# Shaping a minibinder against TorD

The target was the chaperone protein TorD from Gammaproteobacteria.

Target sequence: MQAPVTQFNQAVAALQQRPDARLELAADFAGLFLMTEKSAALPYASCYQPESSRFKQEQSAQMKALLAQTGMEVNGSFSEPEDHIAVILELLSRLNFALTETEAPSQKLFELRNDVLSRSLSWLPEFNQRCIRHDGFGFYAALSTLLLALLRLDASTSPH

Starting minibinder sequence: MTKEEAYVRFKIYRIMATMLYDGDGFIKNAPGYDPNEPFDEKIETPDDELKVFQKLLQELLDLLN

Folding the sequences together gives this model.
């Protein structure tokens, strides 16, 4: 964990030295996460699957089912599919917190958490590599590297 | 994982979700944002959010030692 945190802090320090840093971040965000071109690192699990529309529909349906099992709903103003990394992180956050709220955590919740982590880790290495290759400013490259390290740590950690 | 570590990770993941969802990176725009959930840190600007995030990362490192 030390190395990815140090790299992220260095990227933030570099950000703070630039004029118009927020404008540069917005441009990098759009190029990485909103474009469908070669330079894109689209933040959806389905983008790292076979191109069949059936597989894309299955990924969204699986995430929607996982959200329903936890009593979560995507914010009504959120226009992205349920397999967006931001939705996945919110789900993992709530699952990890729920597992620490009781002295006898549900085996079902623990298995659900591990399933979400395993699914995420199957595609996040490629997402991270695309961020590294295509992020000109380096902030999102460092952030995605930190994300991958956090989820790997989370996958190795027992809630008990 | 202790309650303290889980709470620090909860906050870290919420801010990361914001940064990856919205180019402005502001927590109230996150898909799971609920103004009724406790979030002790005062975040008024995107720069405040970044400072809080770095502090939380350091808190996590301290808890892992």
């Amino acid at each position: 964990m030390q190395a990815p945190v140090t790299q992220f802090n260095q990227a933030v320090a570099a950000l703070q030295q630039r004029p118009d840093a927020r404008l540069e971040l917005a441009a990098d965000f759009a190029g990485l996460f909103l474009m469908t071109e070669k330079s894109a690192a689209l933040p959806y699990a389905s983008c790292y699957q076979p191109e069949s529309s059936r597989f894309k529909q299955e990924q969204s349906a699986q995430m929607k089912a996982l959200l329903a099992q936890t009593g979560m709903e995507v914010n009504g103003s959120f226009s992205e599919p349920e397999d967006h990394i931001a939705v996945i992180l919110e789900l993992l956050s709530r699952l990890n917190f729920a597992l620490t709220e009781t002295e006898a955590p549900s085996q079902k919740l623990f298995e659900l958490r591990n399933d979400v982590l395993s699914r995420s880790l199957s595609w996040l290495p490629e997402f991270n590599q695309r961020c590294i290759r295509h992020d000109g400013f380096g902030f999102y490259a460092a952030l995605s590297t930190l994300l991958l390290a956090l989820l790997r740590l989370d996958a190795s950690t027992s809630p008990h | 994982m202790t309650k303290e570590e889980a709470y620090v990770r909860f906050k870290i993941y919420r801010i990361m979700a914001t940064m990856l969802y919205d180019g402005d990176g502001f927590i109230k725009n996150a898909p799971g944002y609920d103004p009724n959930e406790p979030f002790d840190e005062k975040i008024e600007t995107p720069d405040d959010e970044l400072k809080v995030f770095q502090k939380l990362l350091q808190e996590l490192l301290d808890l892992l030692n």

Every structure was computed and every effect was judged by comparing predicted interfaces, with nothing measured.

## The first helix and the connecting loop

The predicted verdict on Tyr13Ser/Arg14Lys/Gly32His was essentially unchanged binding. On the binder's first helix, Tyr13 had rested among several target leucines and hydrogen-bonded to target Asp154, whereas serine only grazed the surface. Lys14 preserved the salt bridge to target Glu90. In the loop, His32 traded a backbone hydrogen bond to target Arg94 for contact with target Phe78. The contacts did not explain why losing the tyrosine cost so little. The starting design remained the running best.

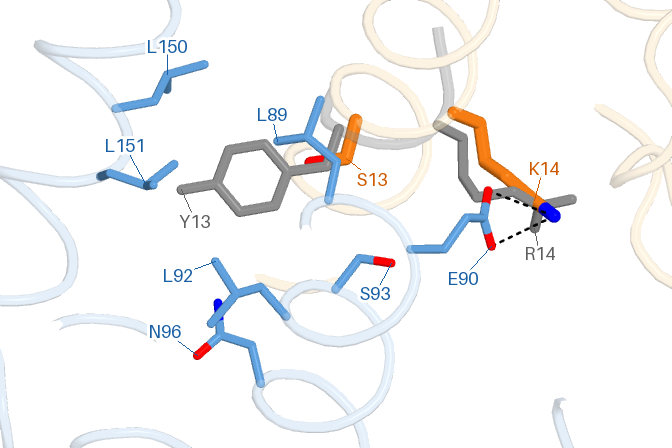
Tyr13Ser/Arg14Lys near target Leu89, Glu90 and Ser93, with old side chains gray, new ones orange and target residues blue. Dashes in these pictures mark polar contacts in a single prediction; only those that persist from model to model count as bonds in the text.

Arg9Ser/Asp22Glu/Gly32Leu yielded a binder predicted to grip TorD about as firmly as the running best. Serine gave up Arg9's salt bridge to target Asp154 but hydrogen-bonded to target Asn96. In the loop, Glu22 stayed peripheral and Leu32 found no lasting partner. The binder also shifted, forming a salt bridge from its Lys3 to target Glu103 that may have offset the losses. The mutations were not kept.

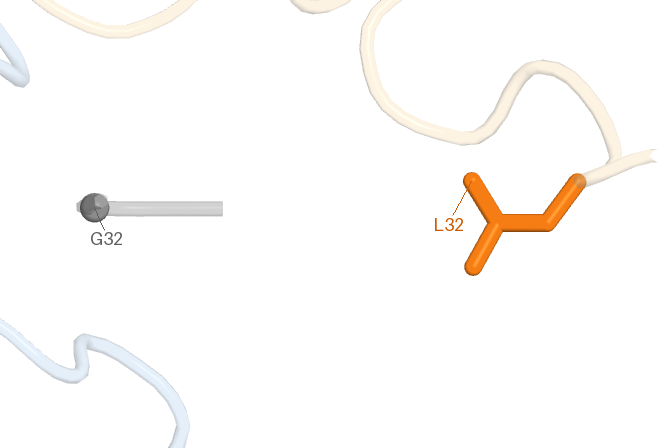
Gly32Leu, with the old binder superimposed on the new pose and no target residue near enough to draw.

When binding was assessed for Gly23Pro, the mutant was predicted to bind more strongly than the running best. Glycine had only brushed target Phe29 and Tyr140, while the proline ring settled against target Ala26 and Phe29. Farther away, binder Lys3 paired with target Glu103. Proline adds nonpolar surface and restricts the backbone, and either could have helped this loop. The mutant became the running best.

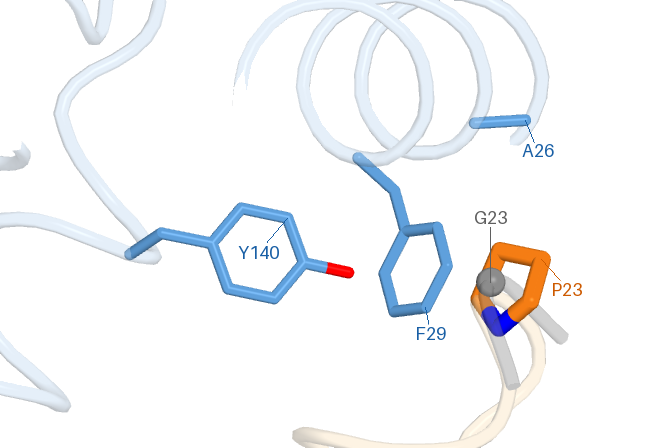
Gly23Pro beside target Ala26, Phe29 and Tyr140.

Given Ala6Gln/Ala17Val/Pro23Ile, the binder was expected to bind worse. Gln6 still met target Leu99, and Val17 exchanged target Ala86 for Phe78. Ile23 held on to target Phe29 but lost Ala26. Removing the proline was a plausible cause, though valine's branching near the backbone also suits helices poorly. The running best stayed as it was.

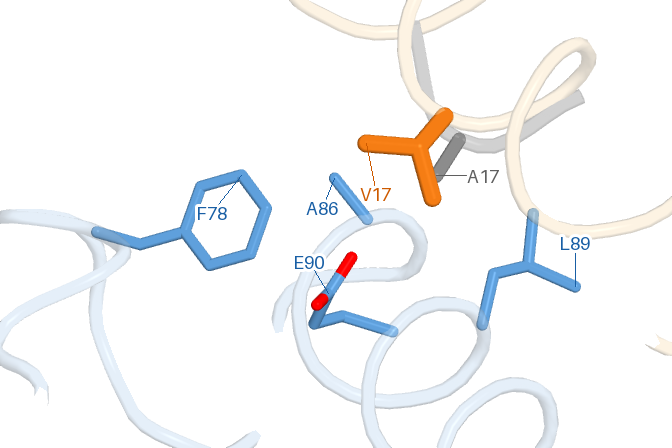
Ala17Val among target Phe78, Ala86, Leu89 and Glu90.

The Arg14Gln/Pro23Trp/Pro31Met mutant bound worse in the prediction and was dropped. Neutral Gln14 lost the salt bridge to target Glu90, and Met31 left target Ala86 for Leu15 and Ala21, suggesting a rearranged loop. Trp23 kept the proline's partners and added target Leu25. Broader contact at one position therefore did not ensure a better design.

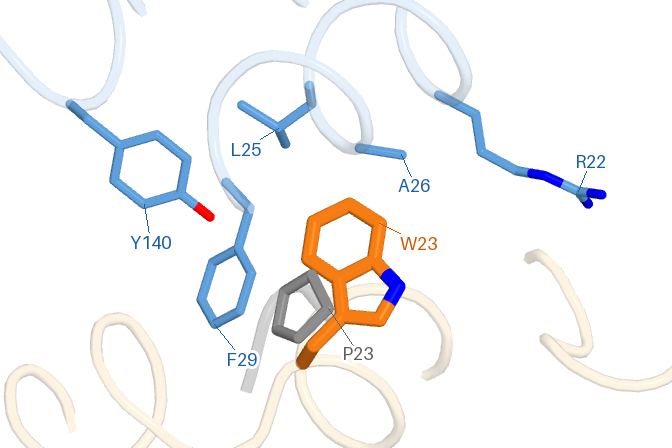
Pro23Trp with target Arg22, Leu25, Ala26, Phe29 and Tyr140.

## The middle of the helices

The computed verdict on Ala17Leu was no appreciable change in binding. Leucine touched the same target residues as alanine, Ala86, Leu89 and Glu90, while binder Tyr21 and Pro31 lost touch with target Ala86. The site apparently had room for a larger aliphatic side chain, but at its neighbors' expense. Alanine was retained.

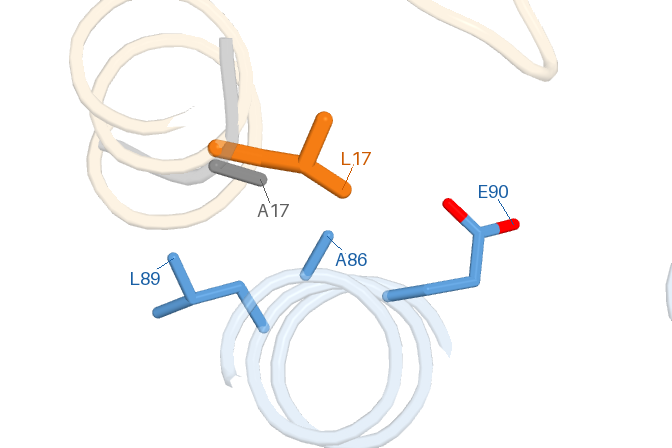
Ala17Leu against target Ala86, Leu89 and Glu90.

Tyr13Asn/Phe53Leu/Leu60Met produced a binder modelled to hold the target about as firmly as the running best, which it did not replace. Asn13 swapped the tyrosine's broad contacts for a hydrogen bond to target Ser93. On the second helix, Leu53 kept target Phe8 but no longer reached Leu143 or Leu146. Met60 may have compensated by engaging target Met1 and Leu150, where leucine had made only glancing contact with the latter.

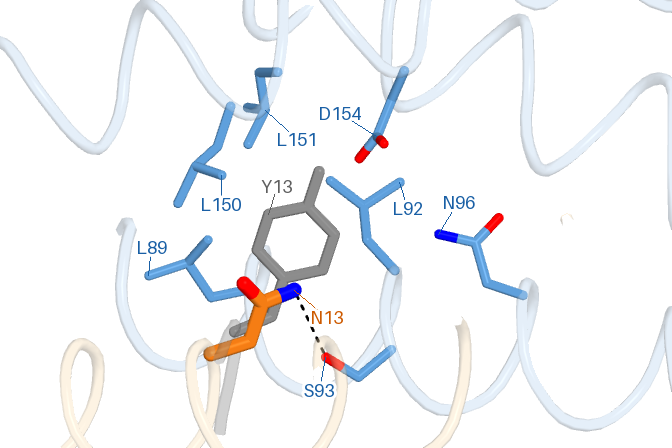
Tyr13Asn with nearby target residues including Leu92, Ser93, Leu151 and Asp154.

Assessed for binding, Leu20Phe/Ile27Pro/Glu37Ile was predicted to be stronger than the running best. Leu20, on the first helix, had contacted target Phe33, Ile85 and Leu143. Phenylalanine kept these and reached target Leu89, Phe127, Ser144 and Leu147, apparently filling a largely hydrophobic pocket more completely. In the loop, Ile37 replaced a salt bridge to target Arg94 with nonpolar contact against that residue and Phe97, while position 27 had no stable partner before or after. Pocket filling was an attractive explanation, but no mutation was tested alone. All three were carried forward.

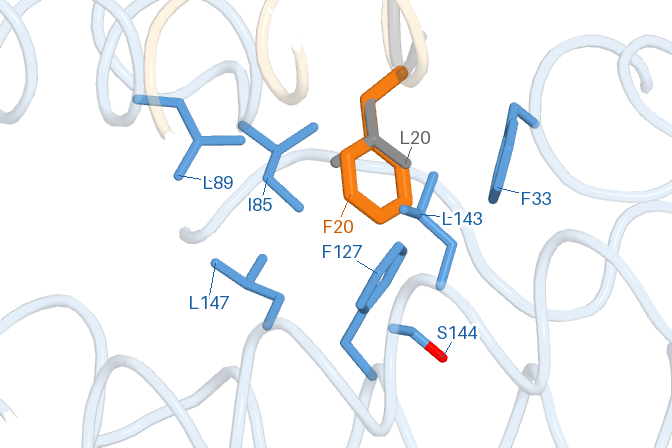
Leu20Phe among target Phe33, Ile85, Leu89, Phe127, Leu143, Ser144 and Leu147.

## The loop and the flanking helical contacts

With Gly25Phe/Tyr33Phe/Glu49Leu, the binder was expected to bind better. Gly25 had made no lasting contact, but phenylalanine reached from the loop to target Arg22, Leu25 and Phe139. Binder Met19 gained a backbone hydrogen bond to target Tyr140, while binder Asp47 lost its salt bridge to target Arg22. Neither Phe33 in the binder's loop nor Leu49 on its second helix engaged TorD steadily, though either could have helped indirectly. This mutant became the running best.

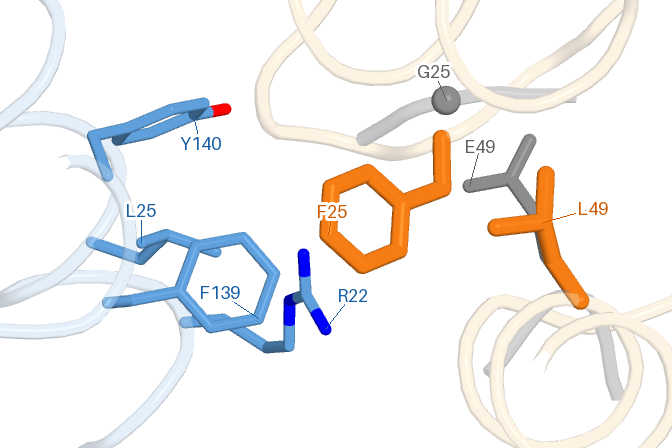
Gly25Phe/Glu49Leu with target Arg22, Leu25, Phe139 and Tyr140.

The Ala6Ser/Phe10Leu/Leu61Lys mutant was predicted to bind about as well and was not adopted. Leu10 reproduced phenylalanine's contacts with target Ser93, Asn96 and Phe97, suggesting that a ring was unnecessary there. Ser6 stayed against target Leu99 and added a backbone hydrogen bond to Asn96. Near the end of the second helix, Lys61 surrendered most of leucine's contact with target Met1, Gln2 and Val5, at no evident net cost.

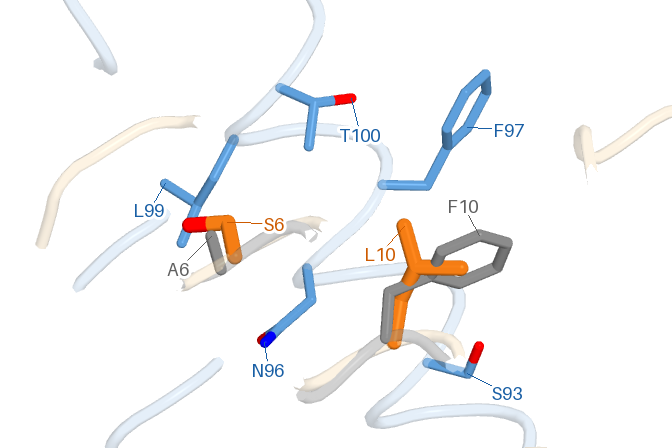
Ala6Ser/Phe10Leu beside target Ser93, Asn96, Phe97, Leu99 and Thr100.

The predicted verdict on Phe10Trp/Tyr21Arg/Leu57Arg was greatly reduced binding. Trp10 kept the same partners, and Arg21 exchanged target Glu80 for Phe78. On the second helix, Leu57 had nestled among target Val5, Phe8 and Leu146, of which arginine retained only Val5. Placing a charge on this nonpolar patch probably hurt, although the other mutations may have contributed. None was kept.

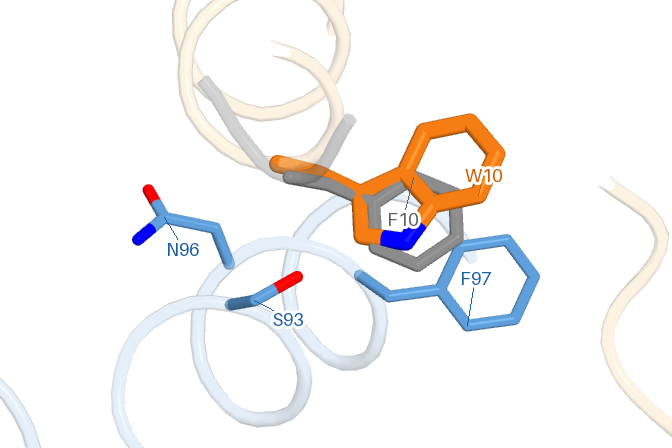
Phe10Trp next to target Ser93, Asn96 and Phe97.

Leu64Gln gave a binder whose computed grip roughly matched that of the running best. At the tip of the second helix, glutamine stayed against target Met1 but let go of Leu153. A polar residue was probably tolerable because water could still reach this edge of the interface. Leucine stayed in place.

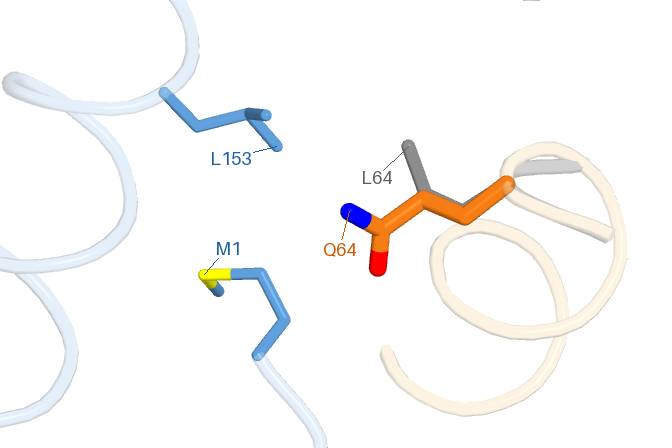
Leu64Gln with target Met1 and Leu153.

When Lys3Thr/Phe10Tyr/Phe25Leu was assessed, its predicted binding was about as strong as that of the running best. Thr3 lost the salt bridge to target Glu103, and Tyr10 kept phenylalanine's neighbors but not its backbone hydrogen bond to target Ser93. Leu25 merely skimmed target Arg22, which cast doubt on the Phe25 ring as the sole source of the earlier gain. The mutant was set aside.

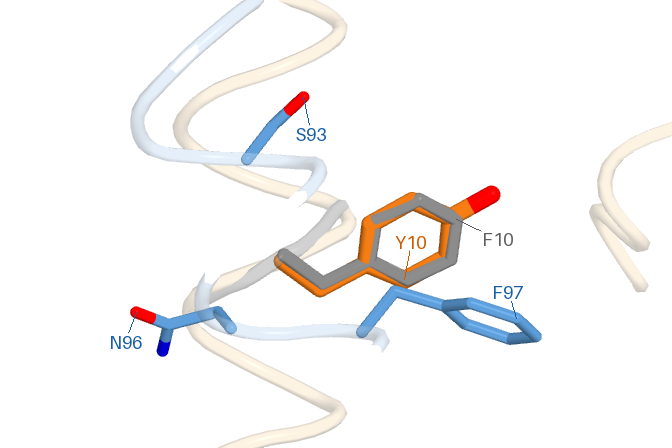
Phe10Tyr next to target Ser93, Asn96 and Phe97.

## Along the length of the first helix

Given Tyr7Glu/Tyr13Ile/Phe20Met, the binder was expected to bind far worse. Glu7 lost the tyrosine's contact with target Phe97, and Ile13 could not hydrogen-bond to target Asp154. Met20 remained in the pocket but fell short of target Leu89, Tyr140 and Leu147. The salt bridge from binder Arg14 to target Glu90 also disappeared. Since position 13 had tolerated other replacements, positions 7 and 20 were the likelier causes. The running best stood.

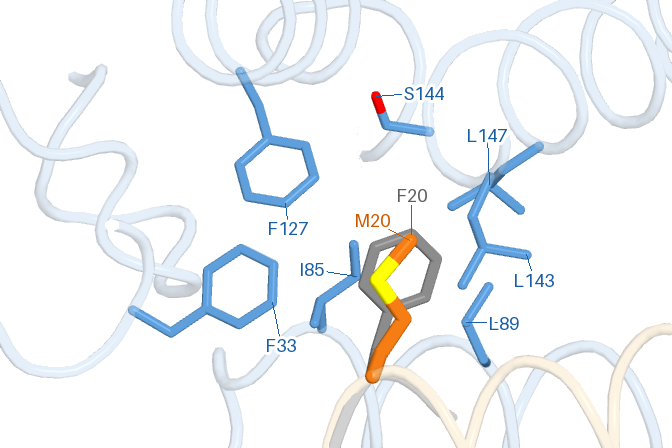
Phe20Met among target Phe33, Ile85, Leu89, Phe127, Leu143, Ser144 and Leu147.

The Lys3Gln/Ala17Phe/Asp22Val mutant was modelled as binding worse and was discarded. Gln3 hydrogen-bonded to the backbone of target Thr100 and Thr102 but lost the salt bridge to Glu103, and Val22 lost a faint contact with target Phe29. Phe17 met target Phe78 instead of Leu89, while binder Pro23 parted from target Arg22 and Ala26. A rigid ring at position 17 may have been harder to accommodate than leucine.

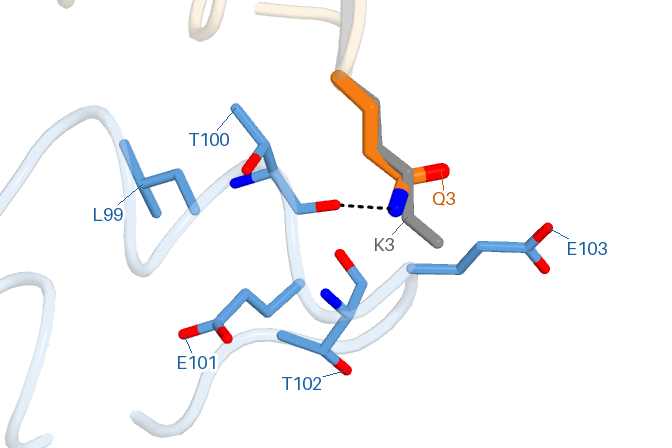
Lys3Gln beside the target stretch from Leu99 to Glu103.

For Phe20Asn/Asp22Tyr/Phe25Tyr, the computed verdict was sharply reduced binding. Asn20 lost phenylalanine's pocket contacts and only brushed target Phe29, His84 and Ala86. Neither new loop tyrosine found a stable partner, so the contacts of binder Phe25 vanished too. A small polar amide is a poor match for a hydrophobic cavity, which probably explained much of the decline. The mutations were rejected.

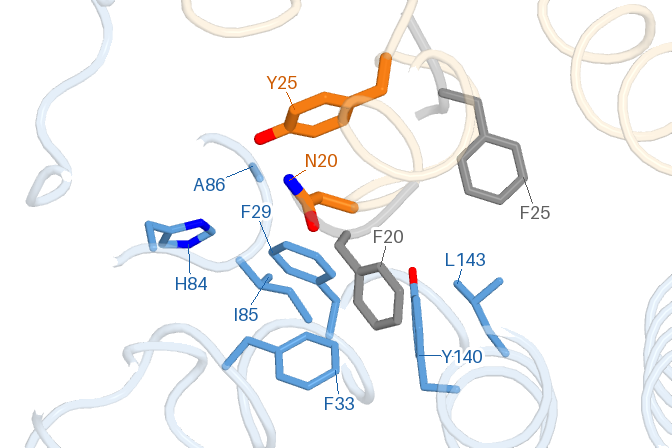
Phe20Asn/Phe25Tyr with target residues including Phe29, Phe33, His84, Ala86 and Leu143.

Met1Trp/Phe10Val/Ala17Lys yielded a binder predicted to grip far less firmly than the running best. At the binder's N terminus, Trp1 left target Arg113 and spread over Asn96, Asp154 and the target's tail. Lys17 gained a salt bridge to target Glu90, but Val10 lost both its contact and its backbone hydrogen bond with target Ser93. The contacts alone did not explain so large a drop. Valine's weak helix preference or partial burial of the lysine's charge might have been responsible. The mutant was not kept.

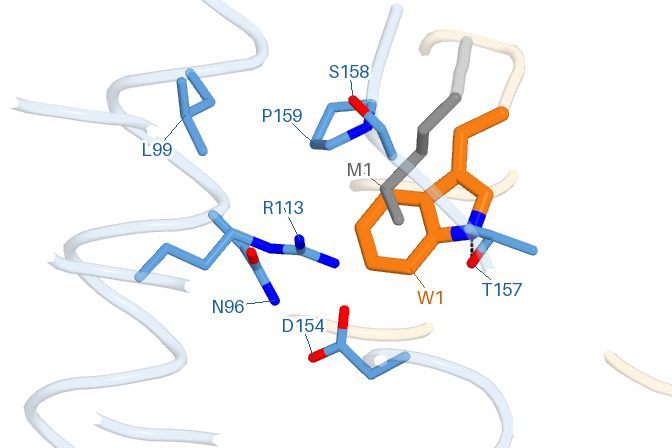
Met1Trp with target residues including Asn96, Arg113, Asp154, Thr157, Ser158 and Pro159.

On assessment, Arg9Val/Phe20Ala/Phe25Tyr was predicted to bind less strongly than the running best, which stayed unchanged. Val9 traded the salt bridge to target Asp154 for contact with Leu150. Ala20 touched only target Ala86, and Tyr25 again made no lasting contact. Vacating the pocket probably mattered, yet the decline was milder than for the mutant carrying Phe20Met, so side-chain size at this position could not alone account for the outcomes.

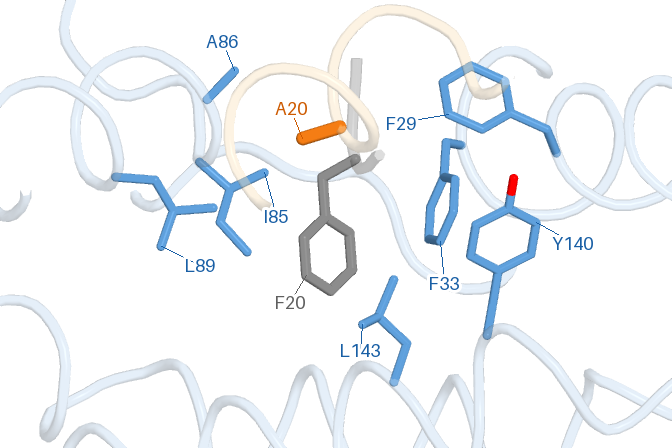
Phe20Ala with target residues including Phe33, Ile85, Ala86, Leu89 and Leu143.

## The whole interface

The best design overall combined Gly23Pro, Leu20Phe/Ile27Pro/Glu37Ile and Gly25Phe/Tyr33Phe/Glu49Leu. It was predicted to bind far better than the starting design, and its interface was modelled with confidence.

Final sequence: MTKEEAYVRFKIYRIMATMFYDPDFFPKNAPGFDPNIPFDEKIETPDDLLKVFQKLLQELLDLLN

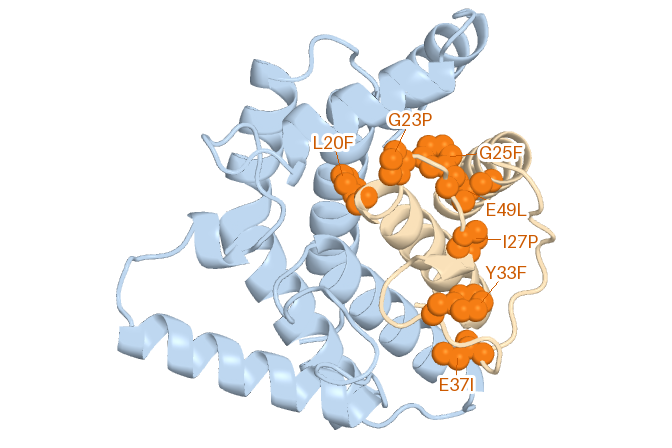
The final complex, with TorD pale blue, the binder pale orange and side chains that differ from the start as orange spheres.

The predictions favored a binder with a hydrophobic center. Phenylalanine at position 20 occupied the pocket lined by target Phe33, Ile85, Phe127 and Leu143, with binder Met16 and Met19 alongside. On the binder's second helix, Leu50, Phe53 and Leu57 covered the nonpolar surface around target Phe8, Val12 and Leu146. In the loop, proline at position 23 was the only gain isolated by a single mutation, while binder Phe25 and Ile37 added nonpolar contacts as parts of favorable combinations.

Elsewhere on the binder, the predictions favored alanine or leucine at position 17, phenylalanine, leucine or tyrosine at position 10, and probably a positive charge at position 14 facing target Glu90. Positions 3, 9, 13, 61 and 64 accepted polar replacements. The predictions argued against smaller or polar residues at position 20, replacing Pro23, and charges at positions 7, 17 or 57, although each of these warnings came from mutants with several changes.